# Substitutions in a minibinder against a bacterial lysozyme

Target, a bacterial lysozyme (possibly a single domain): MKPPMTYSKAGEQLTERFEGCRLQAYADTGGVWTIGYGHTHGVMEGMACTREQALAWLEQDTREAAAAVNRLVTVPLEQAEFDALVDFVFNLGVGAFARSTLLRDLNAGNLAAAAAQFPLWDHDAGRVLAGLLHRRLAEQMEFEGRTA

Starting minibinder, 93 residues: MTSKEILEELKKVAPKAFEKAKKIFEKYGLDFDENEIEKILEEAEKGILAFFDKAQDYTNEYKEKVDSPEDIDALEDALDEIFYKAYEILKAQ

Co-folded model of the target and the binder:
Amino acid sequence: MKPPMTYSKAGEQLTERFEGCRLQAYADTGGVWTIGYGHTHGVMEGMACTREQALAWLEQDTREAAAAVNRLVTVPLEQAEFDALVDFVFNLGVGAFARSTLLRDLNAGNLAAAAAQFPLWDHDAGRVLAGLLHRRLAEQMEFEGRTA
Amino acid sequence: MTSKEILEELKKVAPKAFEKAKKIFEKYGLDFDENEIEKILEEAEKGILAFFDKAQDYTNEYKEKVDSPEDIDALEDALDEIFYKAYEILKAQ
């Protein structure tokens, strides 16, 4: 049994980079009330937070994504690989990750095939989005342990 | 391809996205300067992530200059298509 991994500061910075921080609740394009670094649970119109609260929610929300990666991935991971997967799950959702070819390739021990899957997750509602591709390429680079 | 050649190809494959972005810029008194797009394309010389980082900065800058949610969404959609098509051209090289 492998010990559970924790999301590193480098991983949290990756998530912060793509989520940004808003201290006043806003509705995203899907109509979901959002605050802080992409926090949606219990968020309602008119809600506000401090930066400290936003960071606390980010820590909680990324911990939940990290728990899913620890539960679903059955092979040993380097820290950078783990961090990339946590951002992927944070953004994509546990359900989509659980059903992904990425996870299947990863659990079969094929790290190169798993890495190649990240850029393919660049669409929402059947539409490709440059912003999703940007994030997937950043995750892929992190997963592969490549310096800039 | 040079960044100028890529820009010309991009205008051929995404003409409606360019037209939409230009119309929104004009509505808000902004100049849709293709030289700015060319400079963003030049960032790909440093790597594809550098290109996307610059593209994101550009998109965020002009979204702040547009007032209505509908126009913000339309501008973001147009620029997203432009930069995705740019990625496709850059990848083909």

The site comprised a helical stretch of the target (A130, G131, L133, H134, L137, A138, M141), the preceding loop (D122, R127, V128, L129) and nearby R17 and F18. Binder helix 4 faced the helical stretch with I48, L49, F52, D53 and Q56, while helix 5 met the loop and the start of that stretch with D77, D80, Y84 and Y87.

All structures and binding outcomes were computed, reflecting predicted interface quality without experimental support. Each mutant was made from the best binder so far, called the working design.

## Helix 4 and the target helix

F52->R was predicted to weaken binding greatly. The phenylalanine had rested against target L133, H134 and L137, and the mutant could not be placed reliably. A charged side chain was probably a poor match for this largely nonpolar patch.

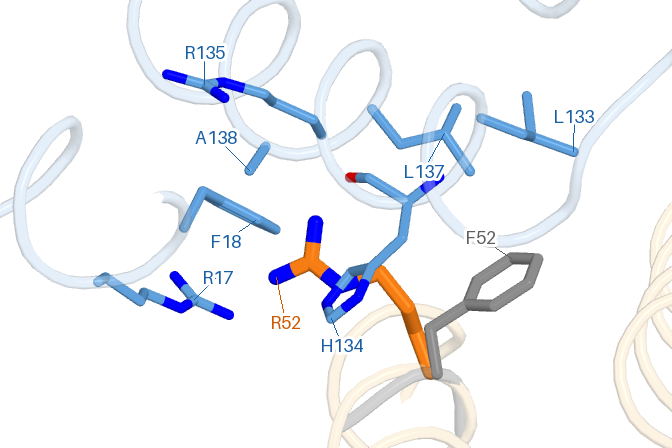
F52->R overlaid on the earlier pose near target L133, H134 and L137, with the old side chain gray, the new one orange and target residues blue. These views use one predicted model apiece and draw its polar contacts as dashes; some don't hold up in repeat predictions, and the text doesn't count them.

F52->L was a far poorer predicted binder, again without a dependable binding mode. Leucine kept the position nonpolar, which suggested that the patch also needed the size or flat shape of the ring.

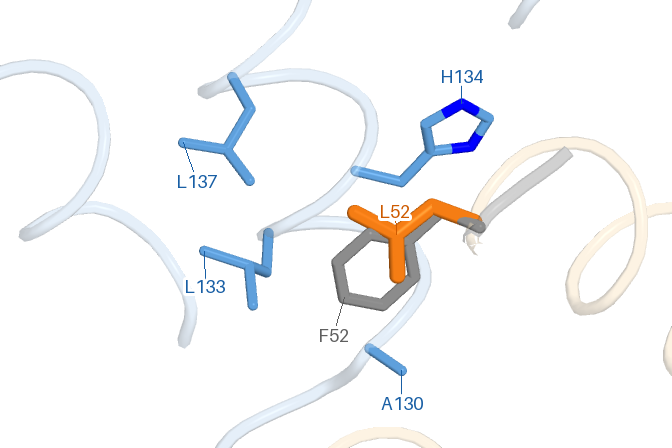
F52->L beside target A130, L133, H134 and L137.

A55->G + V66->I was predicted to improve binding and became the working design. Neither position 55 in helix 4 nor position 66 in a binder loop touched the target consistently, before or after. The contacts did not explain the gain, and neither substitution was tested alone.

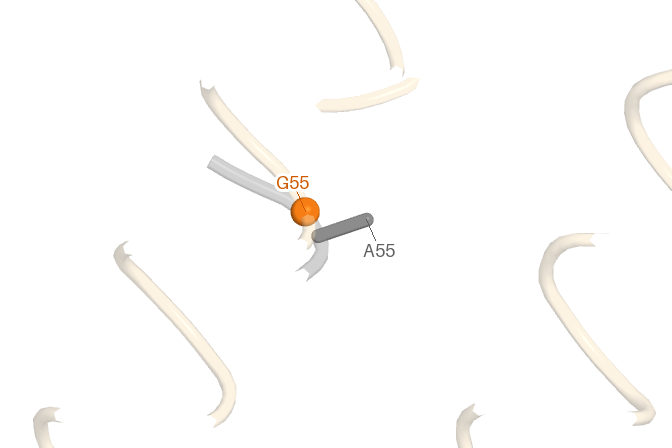
A55->G, with no target residue close enough to draw.

## Helix 5 and its neighbors on helix 4

D80->E was predicted to destabilize the complex severely. The aspartate had lain against target L129 and A130 and hydrogen-bonded to the backbone of A130 and G131, whereas glutamate only grazed these residues. Exposed backbone amides at the start of a helix suit a carboxylate, and the extra methylene probably moved it out of register.

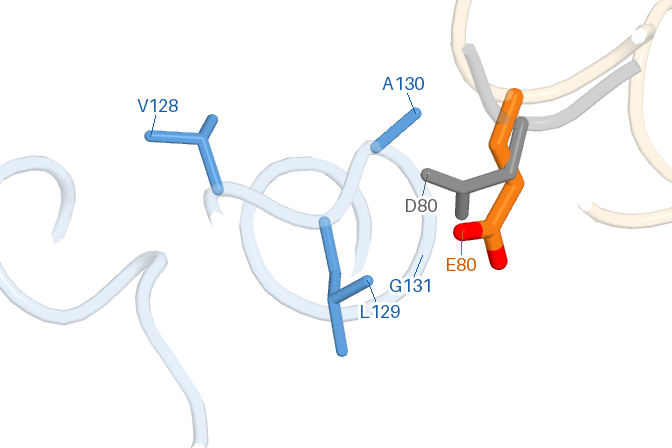
D80->E beside target L129, A130 and G131.

D80->V + Y84->M was far inferior by the score and gave no trustworthy placement. Valine could not make the aspartate's hydrogen bonds. Methionine replaced a tyrosine that had hydrogen-bonded to target D122 and covered V128, L129, A130 and L133. Either loss could have contributed.

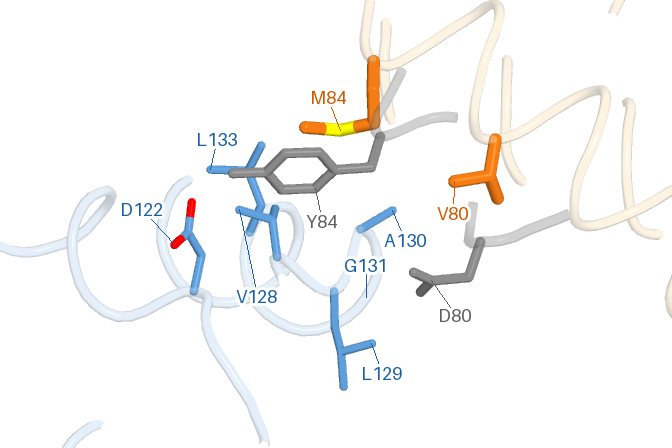
D80->V + Y84->M near target D122, V128, A130 and G131.

F52->Y + Y87->F was predicted to impair binding heavily, and its docking was uncertain. Both original rings had touched target L133, with F52 also reaching A130, H134 and L137. Burying a new hydroxyl at 52 may have been costly, but that could not be separated from removing one at 87.

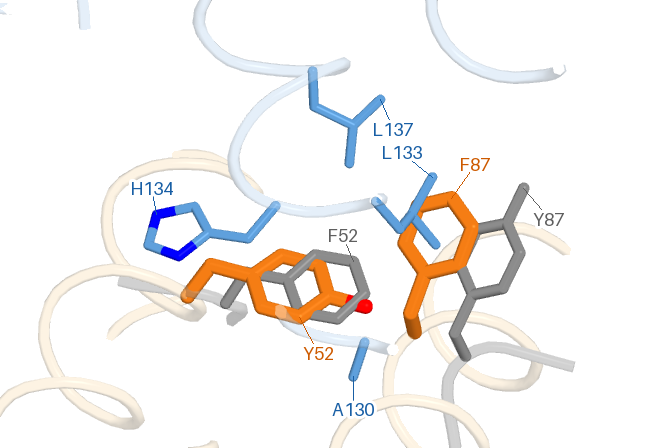
F52->Y + Y87->F around target A130, L133, H134 and L137.

L49->P was a much poorer predicted binder. Leucine had contacted target L137, A138 and M141, and proline retained only M141. Besides covering less nonpolar surface, proline may have distorted helix 4.

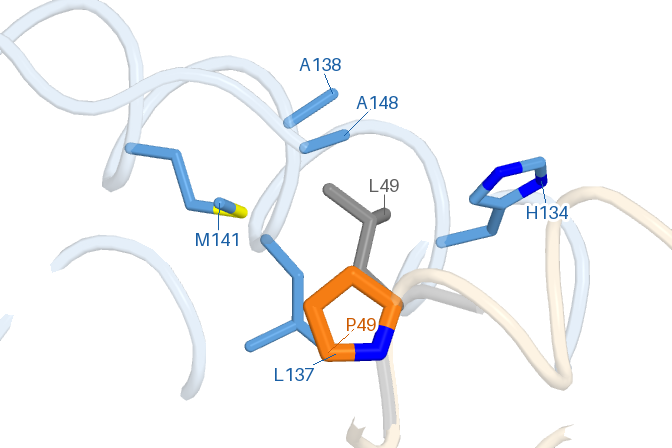
L49->P facing target L137, A138 and M141.

D53->L + D80->E was predicted to weaken binding sharply, leaving no reliable model of the complex. Leucine could not replace the salt bridge from binder D53 to target R17 or its hydrogen bond to H134. Since D80->E had been very damaging alone, the cost at 53 remained unknown.

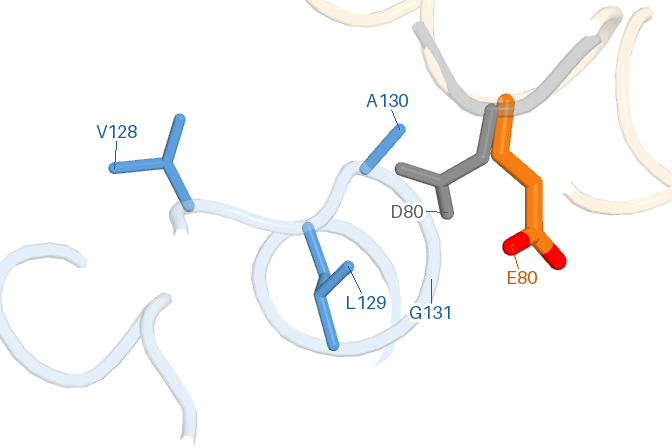
D80->E from the double mutant, overlaid on the earlier pose near target L129, A130 and G131.

## Helix 5 along the target loop and L133

D77->M was predicted to strengthen binding and was carried forward. It removed a salt bridge to target R127, and the methionine made no persistent target contact in this model. The salt bridge was apparently dispensable, although the contacts left the improvement unexplained.

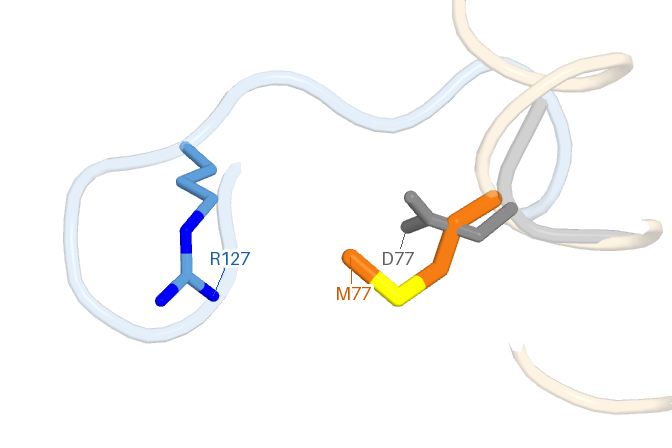
D77->M near target R127.

Y87->R was predicted to impair binding severely. Both tyrosine and arginine leaned on target L133, so no lost contact accounted for the drop. An aromatic ring may simply have been a better neighbor for leucine than a flexible, charged chain.

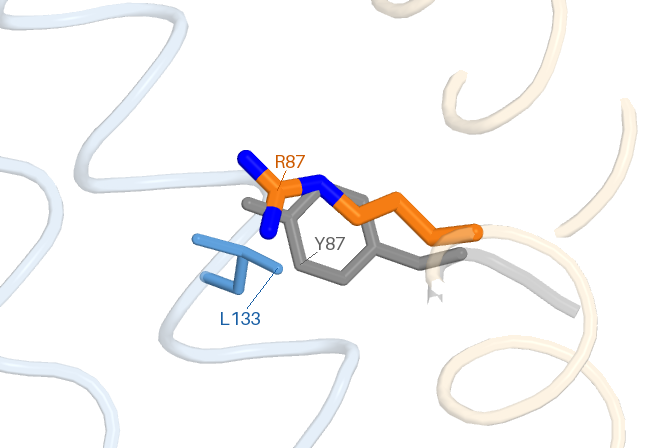
Y87->R next to target L133.

Y84->K was far inferior by the score. Lysine formed a salt bridge with target D122 and still met V128, but gave up L129, A130 and L133. Elsewhere, binder D80 lost its hydrogen bond to target G131, and binder F52 and Q56 parted from target A130 and H134, respectively. The new charge pair, and an added contact from binder Y87 to target L137, apparently could not make up for the ring.

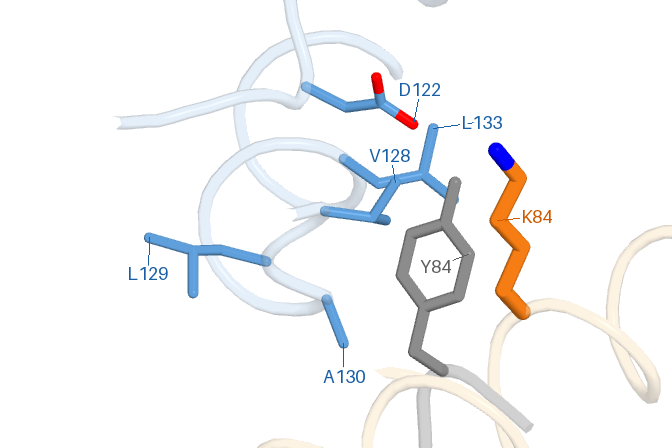
Y84->K among target D122, V128, L129, A130 and L133.

## The patch around target A138 and M141

L49->Y left predicted binding about unchanged, so the working design kept leucine. Tyrosine preserved the contacts with target L137, A138 and M141, reached H134 and A148, and hydrogen-bonded to R17. There seemed to be room for a ring, but the additional contacts brought no clear benefit.

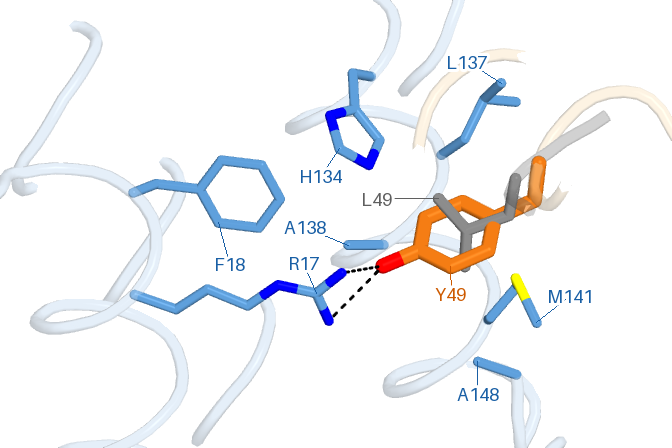
L49->Y near target R17, H134, L137, A138, M141 and A148.

L49->Q was predicted to destabilize the complex greatly. Glutamine hydrogen-bonded to target R17 and H134 and touched A138, M141 and A148, but no longer L137. Binder Y87 picked up target L137, while binder Q56 lost target H134. Glutamine and proline had both left L137 whereas tyrosine had not, suggesting that nonpolar contact from position 49 mattered more than added hydrogen bonds.

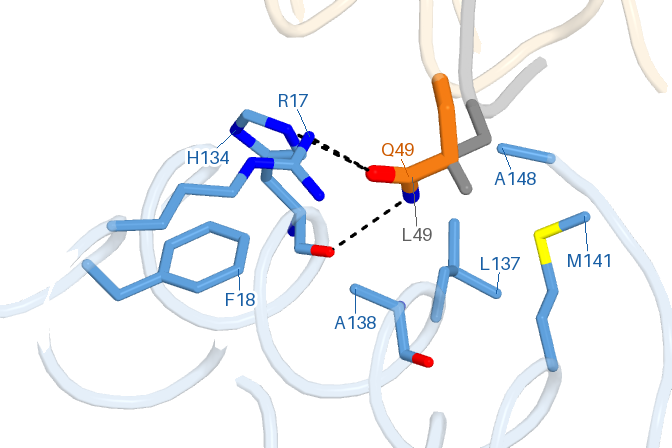
L49->Q near target R17, H134, L137, A138 and M141.

## Where the target loop meets the helix

D80->G was a far poorer predicted binder. Glycine lost the hydrogen bonds to the target backbone and only brushed A130. Binder F52 also slipped off target A130, and binder Y84 off target L129. Together with the glutamate result, this pointed to a need for aspartate's particular reach.

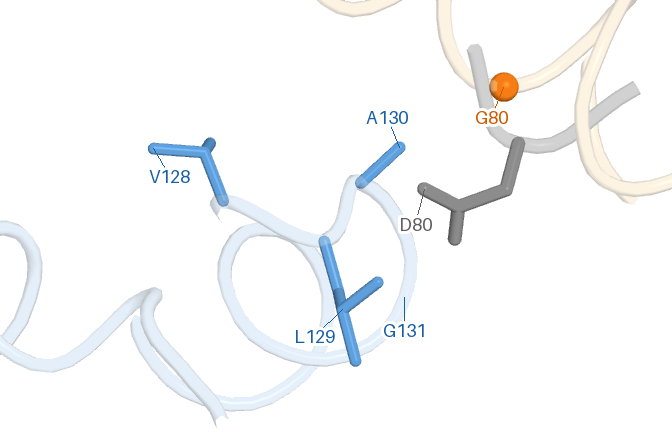
D80->G beside target V128, L129, A130 and G131.

Y84->E was predicted to weaken binding drastically, and no credible arrangement on the target emerged. Glutamate removed the ring and would have put a negative charge near target D122, probably adding repulsion to the loss of packing.

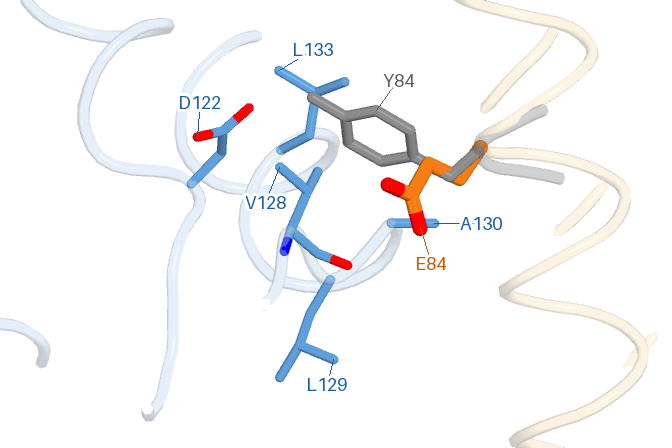
Y84->E near target D122, V128 and L133.

Y84->M, now alone, was predicted to impair binding, though less than the charged replacements. Methionine kept contact with target V128, A130 and L133 but lost L129 and the hydrogen bond to D122. Nonpolar bulk appeared to do part of the tyrosine's job.

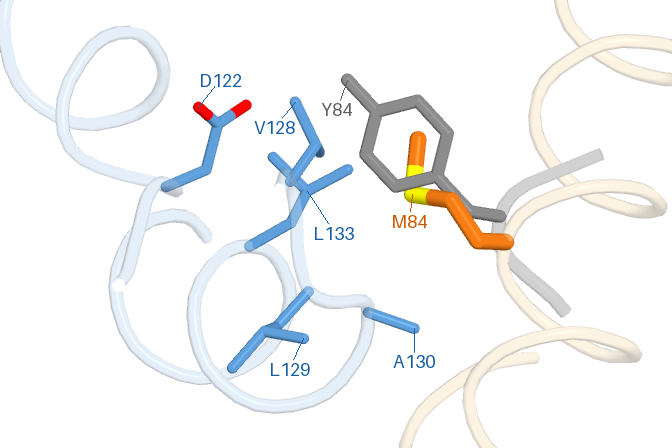
Y84->M among target D122, V128, L129, A130 and L133.

## Helix 4 from target R17 to M141

Q56->F was predicted to stabilize the complex and joined the working design. Glutamine had by then been hydrogen-bonding to target R17 as well as touching H134. Phenylalanine gave up that bond and lay against R17, F18 and H134. Their flat side chains plausibly suited an aromatic ring better than an amide.

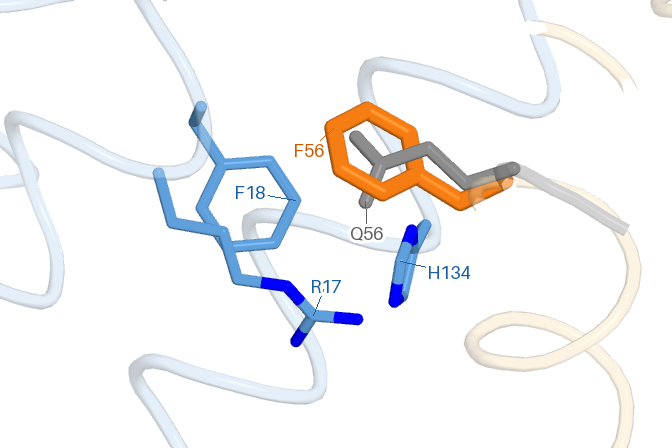
Q56->F against target R17, F18 and H134.

L49->R + F52->L was far inferior by the score and could not be docked with confidence. It put a charge where leucine had met target L137, A138 and M141, and removed the ring covering A130, L133, H134 and L137. F52->L had already been very costly alone, so the arginine's share was unresolved.

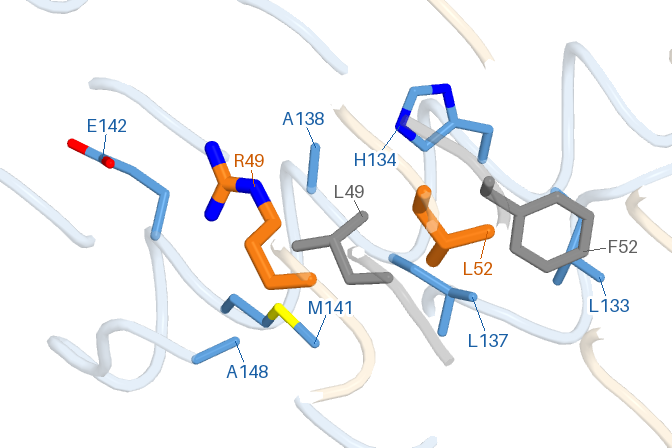
L49->R + F52->L along target L133, H134, L137, A138 and M141.

## The whole interface

The best design carried A55->G + Q56->F + V66->I + D77->M: MTSKEILEELKKVAPKAFEKAKKIFEKYGLDFDENEIEKILEEAEKGILAFFDKGFDYTNEYKEKIDSPEDIDALEMALDEIFYKAYEILKAQ

It was a far better predicted binder than the start, with a confidently modelled interface. In this model, binder M77 did rest against target R127 and L129, and binder D57 joined D53 in forming salt bridges with target R17.

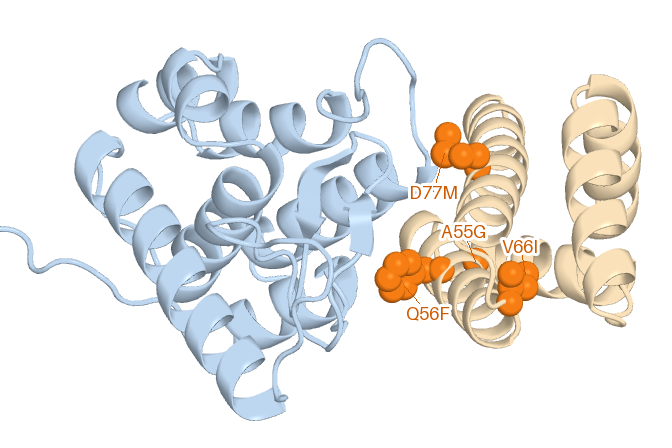
The final complex, with the target pale blue, the binder pale orange and side chains that differ from the start as orange spheres.

The predictions favored a binder that covered the nonpolar face of the target helix. That meant phenylalanine at 52 over target L133, H134 and L137, leucine or tyrosine at 49 over L137, A138 and M141, and tyrosine rather than arginine at 87 beside L133. Near the loop, they favored aspartate at 80 for the backbone of target A130 and G131, and tyrosine at 84 to combine packing with a hydrogen bond to target D122. At the edges, phenylalanine was preferred at 56, by target R17 and F18, and methionine at 77. The changes to avoid were charges at 52, 84 or 87, leucine at 52, methionine at 84, proline or glutamine at 49, and lengthening or removing the side chain at 80. New polar contacts did not compensate for lost nonpolar packing in these models.